# Shaping a Minibinder for an L,D-TPase Domain

The target is an L,D-TPase catalytic domain-containing protein from Bacillales.

Target sequence: MIGRGGMGKEKEGDGKTPEGLFKLGKTFGASAKPPGLKMPYTITDSSDYWIDDPESRDYNRWIRTDGDPSRLWNSFERLKQPLYRYAMVIEYNTHPIVAGKGSAIFLHLWRSASQPTAGCVAISESTMLKLMGRLDSAREPMIFMSNR

Starting binder: QYEFFEEDDDNPKLLDLKLGEILRRLLESKEPKHQELLDIIFNSKDLEEIEKANREIKKLVESSPEYKKLAEKEPNDDFIYGFQKLPQ

Every structure and binding outcome described here is a computational prediction, not a measurement.

## The early loop and the helices

Binder residue D10 sits in a loop and hydrogen-bonds to target S126. Is the D10→E variant worse at binding than the starting design? No, they are predicted to be comparable, so D10 stays. The longer glutamate also reaches target S124, but an extra bond in competition with water may be worth little.

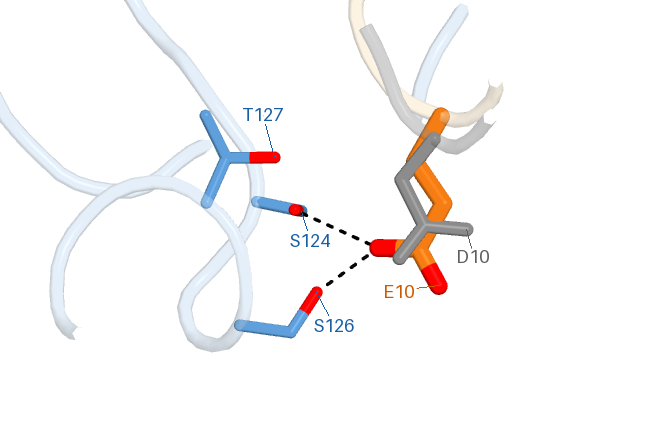
D10→E near target S124, S126 and T127, with the old side chain gray, the new one orange and target residues blue. These views use one predicted model apiece and draw its polar contacts as dashes; some don't hold up in repeat predictions, and the text doesn't count them.

In the binder's first helix, L23 rests against target F144, while I80, in its second strand, meets target V121, I143 and M145. Does L23→A with I80→L bind worse than the current lead? Yes, the prediction is worse. A23 has no lasting contact, and L80 loses target I143. Thinner hydrophobic packing is a likely cause, though either substitution could be responsible.

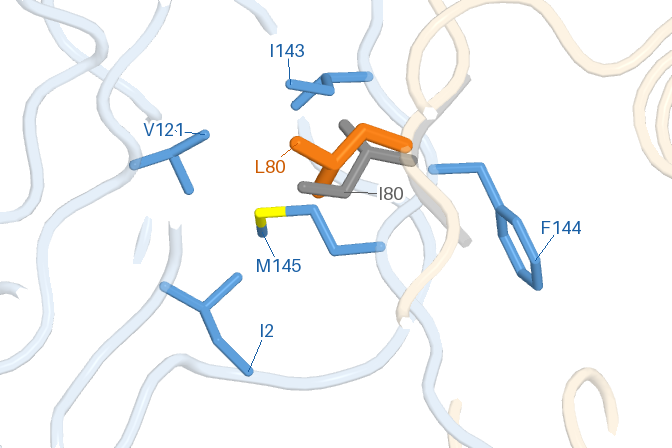
I80→L among target V121, I143, F144 and M145.

N54, in the binder's third helix, touches target G20 and hydrogen-bonds to the backbone of target L21. The backbone of binder loop residue E74 bonds to target R148. Does N54→V with E74→W help or harm? It harms predicted binding. V54 still touches the glycine, W74 only grazes the arginine, and both hydrogen bonds disappear. Either loss could matter.

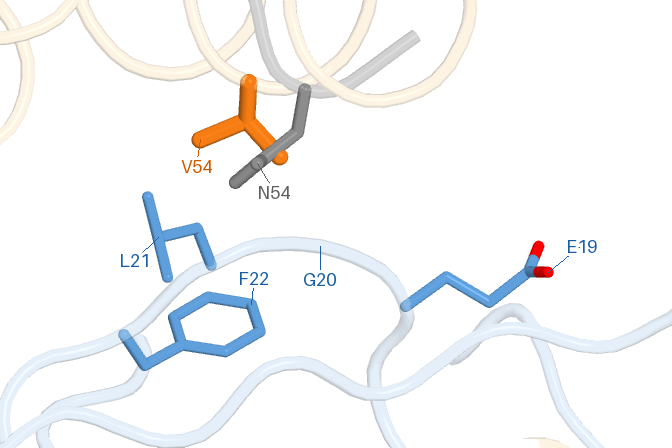
N54→V beside target E19, G20, L21 and F22.

The binder's L27, in the first helix, just brushes target L21. Is the L27→R variant worse than the current lead? Yes, it is modelled as worse, so we keep the starting design. The arginine scarcely reaches target E140, and binder N11 loses contacts with target W110, I123 and T127. The cost may lie in that disturbance elsewhere.

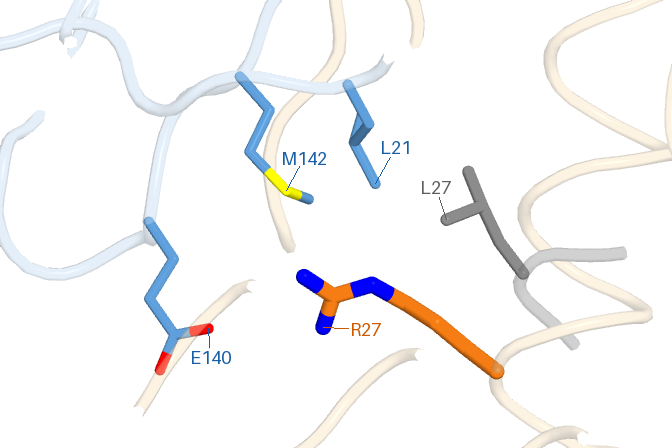
L27→R with target L21, E140 and M142.

## The strands and the target's helix

Binder loop residue L15 has no lasting target contact, and G82, in the second strand, only skims target M142 and I143. Does L15→F with G82→V bind the target worse? No, it is predicted to bind better, and becomes the current lead.

F15 lies against target T127, V82 meets target L131 and I143, and binder Q84 gains contact with target L135. Valine suits a strand and offers a nonpolar side chain where glycine has none, while phenylalanine offers a broad ring. Both plausibly fill space, and we cannot divide the credit.

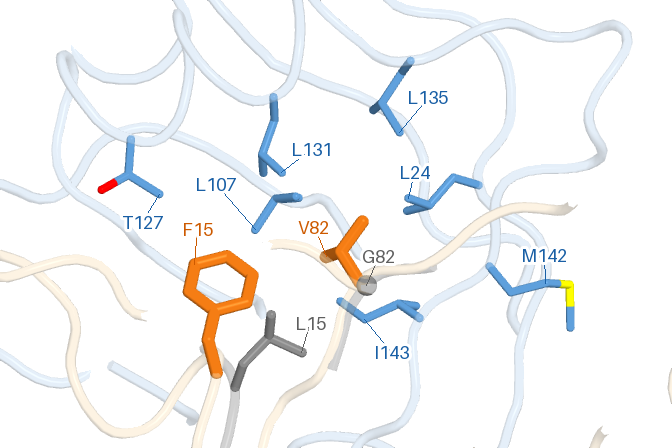
G82→V and L15→F around target T127, L131, L135 and I143.

E3, in the binder's first strand, forms salt bridges with target R134 and R139. Does E3→A help or harm? Neither, really, in the prediction, and the lead stands. Alanine gives up both bridges, while binder L19 and V61 pick up target F144. Perhaps the charge pairs add little, or the new packing compensates.

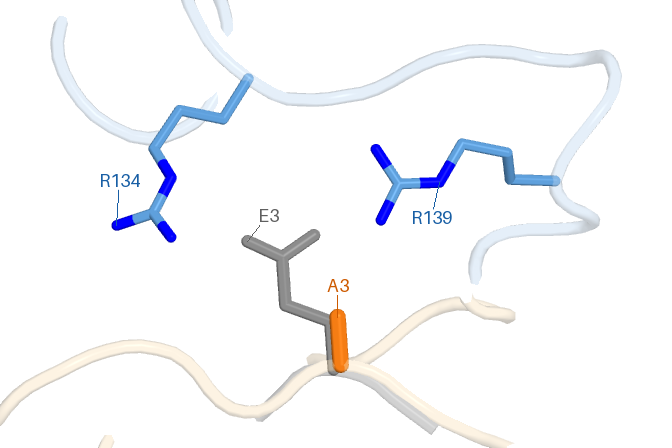
E3→A opposite target R134 and R139.

Along the binder's second strand, D78 touches target I2 and M7, and V82 touches target L131 and I143. Is D78→S with V82→I worse than the current lead? No, predicted binding is comparable, and neither is adopted. S78 retains only target I2, while I82 keeps both of valine's partners, suggesting that either branched side chain fits.

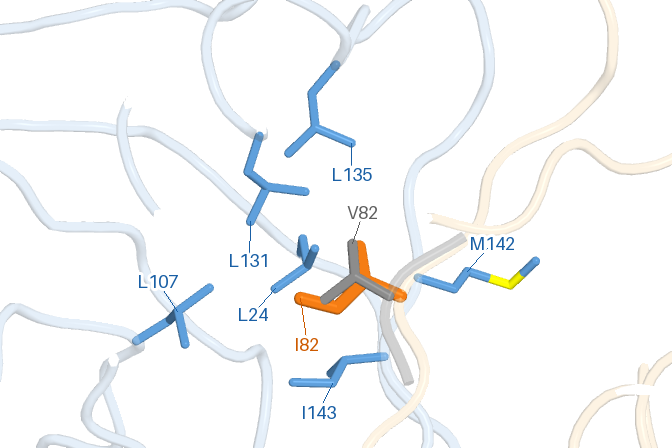
V82→I among target L24, L107, L131, L135 and I143.

## The face of the third helix

Binder K58 lies against target E19, forms a salt bridge with it, and hydrogen-bonds to target N147. Is the K58→V variant worse at binding the target? No, it is computed to be better, and takes over as the lead.

Valine gives up both polar bonds but nestles against target E19 and F144. Binder V61 also gains target F144, and binder L47 and E51 reach target N93 and Y92, respectively. A compact nonpolar residue may let the helix settle more snugly over the aromatic ring.

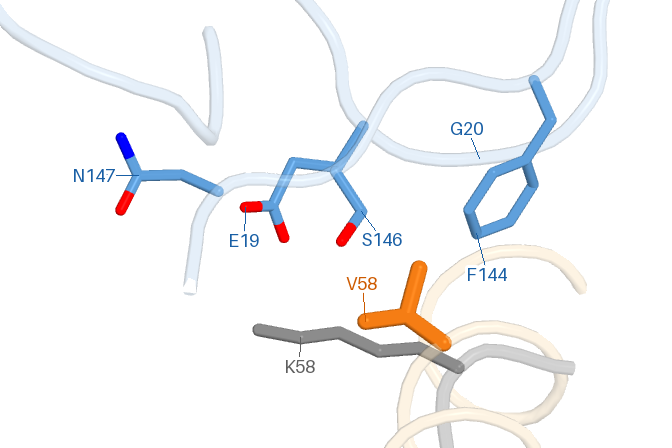
K58→V near target E19, F144 and N147.

Binder V58 and V61 now share target F144, with V58 also touching target E19. Does V58→K with V61→I help or harm? It harms modelled binding, so both valines stay. Lysine recovers its polar bonds and I61 keeps the ring contact, but binder E51 loses target Y92 and binder I57 loses target L21. The previous variant makes lysine the likely cause, although isoleucine may contribute.

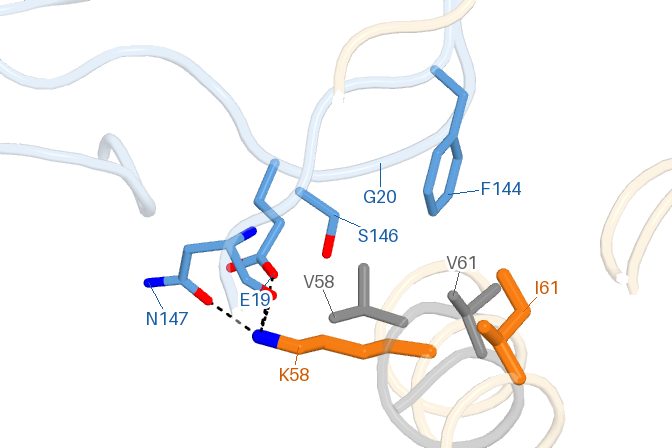
V58→K and V61→I beside target E19, F144 and N147.

L38, in the binder's second helix, grazes target L21, while binder N54 still touches target G20 and bonds to the target backbone at L21. Is L38→M with N54→W worse than the current lead? Yes, it is predicted to be far worse, and is dropped.

M38 makes no lasting contact. W54 presses on target L21 and F144 without the hydrogen bond, and binder L47 loses target N93, V98 and K101. The bulky ring may displace the helix, though its effect cannot be separated from methionine's.

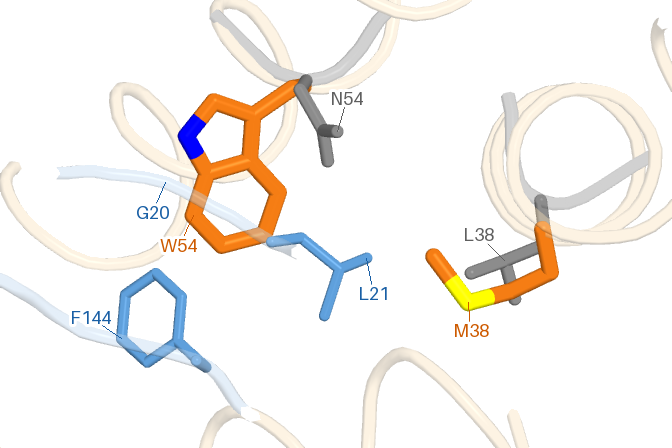
N54→W and L38→M near target G20, L21 and F144, with the old binder overlaid on the new pose.

## The strands and their flanking contacts

Binder E3 pairs with target R134 and R139, whereas binder loop residue E31 has no regular partner on the target. Does E3→D with E31→Q bind worse? No, it is expected to be equivalent, leaving the lead unchanged. The shorter aspartate keeps both salt bridges and Q31 remains uninvolved, which may explain the tolerance.

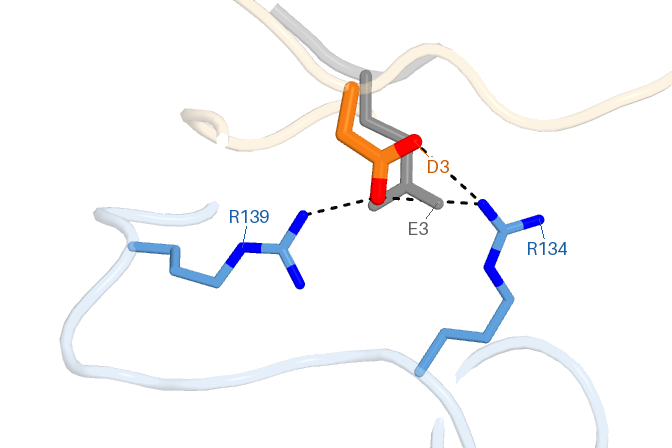
E3→D facing target R134 and R139.

In the binder's loops, L14 lightly touches target I123 and T127, and D77 shares a backbone hydrogen bond with target R148. Does L14→M with D77→E help or harm? Neither, by prediction, so the lead holds. M14 settles against target I123 without evident benefit, and E77 preserves both the charge and the backbone bond.

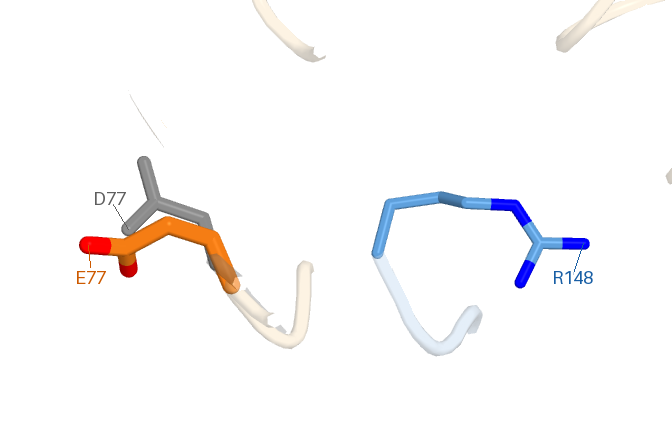
D77→E next to target R148.

L17, in the binder's first helix, has no persistent target contact, and Y81, in the second strand, pairs backbone to backbone with target F144. Is L17→P with Y81→I worse than the current lead? No, it is predicted to bind better, and both are carried forward.

The contacts do not explain why: P17 remains uninvolved, and I81 keeps the same bond. Isoleucine favors strands and proline restricts backbone motion, so either might steady the binder's own shape.

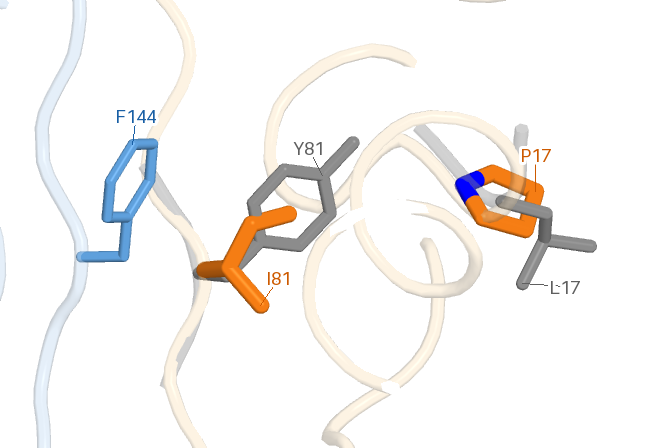
Y81→I and L17→P with target F144.

In this lead, binder E3 still bridges to target R134 and R139. Is the E3→Q variant worse at binding? No, it is modelled as equivalent, and E3 remains. Neutral glutamine makes just a hydrogen bond to target R139, further evidence that the charge is dispensable.

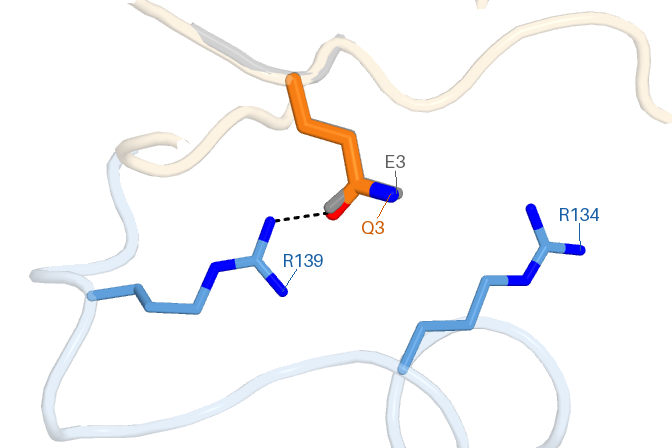
E3→Q beside target R134 and R139.

Now take binder E3, with those same bridges, and third-helix L47, which contacts target N93, V98 and K101. Does E3→Q with L47→M help or harm? Predicted binding is about the same, so neither is kept. Q3 again bonds to target R139. M47 trades target K101 for Y92, while binder E51 loses its bond to that tyrosine. Methionine seems an adequate nonpolar stand-in.

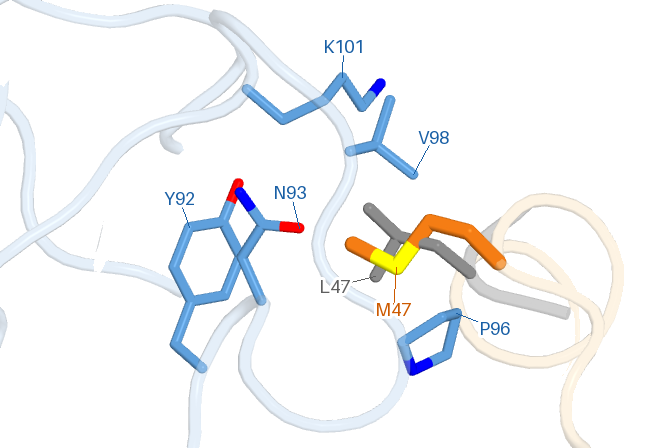
L47→M among target Y92, N93, V98 and K101.

Where the binder's loop enters the second strand, D77 bonds through its backbone to target R148, and D78 touches target I2. Is D77→F with D78→Q worse than the current lead? No, the predictions are comparable, and the lead is retained. F77 only brushes target N147 and R148, while Q78 keeps target I2. The lost backbone bond may matter little at this edge of the pairing.

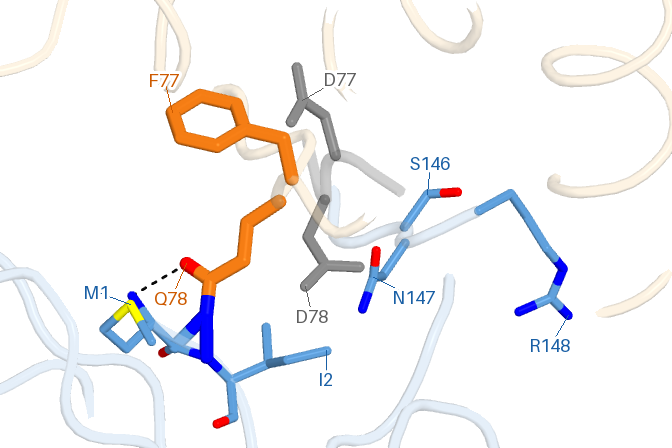
D78→Q and D77→F near target I2, S146, N147 and R148.

## The interface as a whole

The best design carries L15→F, L17→P, K58→V, Y81→I and G82→V. It is predicted to bind far better than the starting design, with a confidently modelled interface.

Final binder: QYEFFEEDDDNPKLFDPKLGEILRRLLESKEPKHQELLDIIFNSKDLEEIEKANREIVKLVESSPEYKKLAEKEPNDDFIIVFQKLPQ

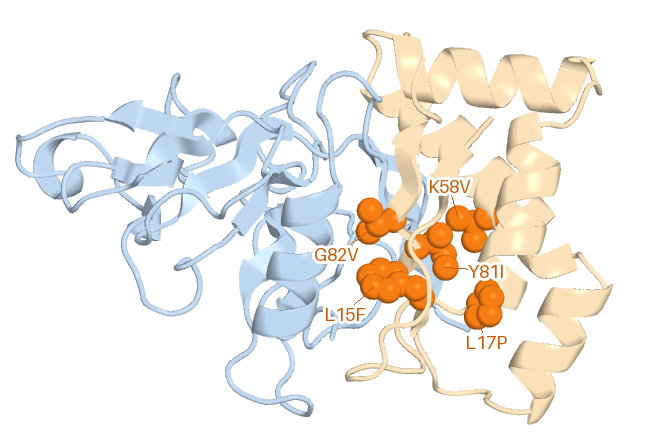
The final complex, with the target pale blue, the binder pale orange and side chains that differ from the start as orange spheres.

So what does this target want? The predictions favor a binder strand whose positions 79, 81, 83 and 85 pair with the target backbone at S146, F144, M142 and R139. Branched nonpolar residues suit its middle: isoleucine at 80 and 81, and valine or isoleucine at 82, facing target L131 and I143. Binder F15 adds cover over the target's helix, though its benefit, like that of P17, appears only alongside a strand substitution.

On the binder's helices, the predictions favor hydrophobic side chains at 23, 58 and 61 around target F144, with the clearest evidence for valine at 58. They also favor keeping a small hydrogen-bonding asparagine at 54, and accept leucine or methionine at 47. Binder positions 3, 10, 77 and 78 tolerate the substitutions tried.

They argue against arginine at binder position 27 and lysine at 58. Less certainly, because the substitutions come in pairs, they discourage alanine at 23, leucine at 80, and valine or tryptophan at 54. For predicted binding to this surface, close nonpolar fit around a paired strand seems to count for more than the salt bridges tested.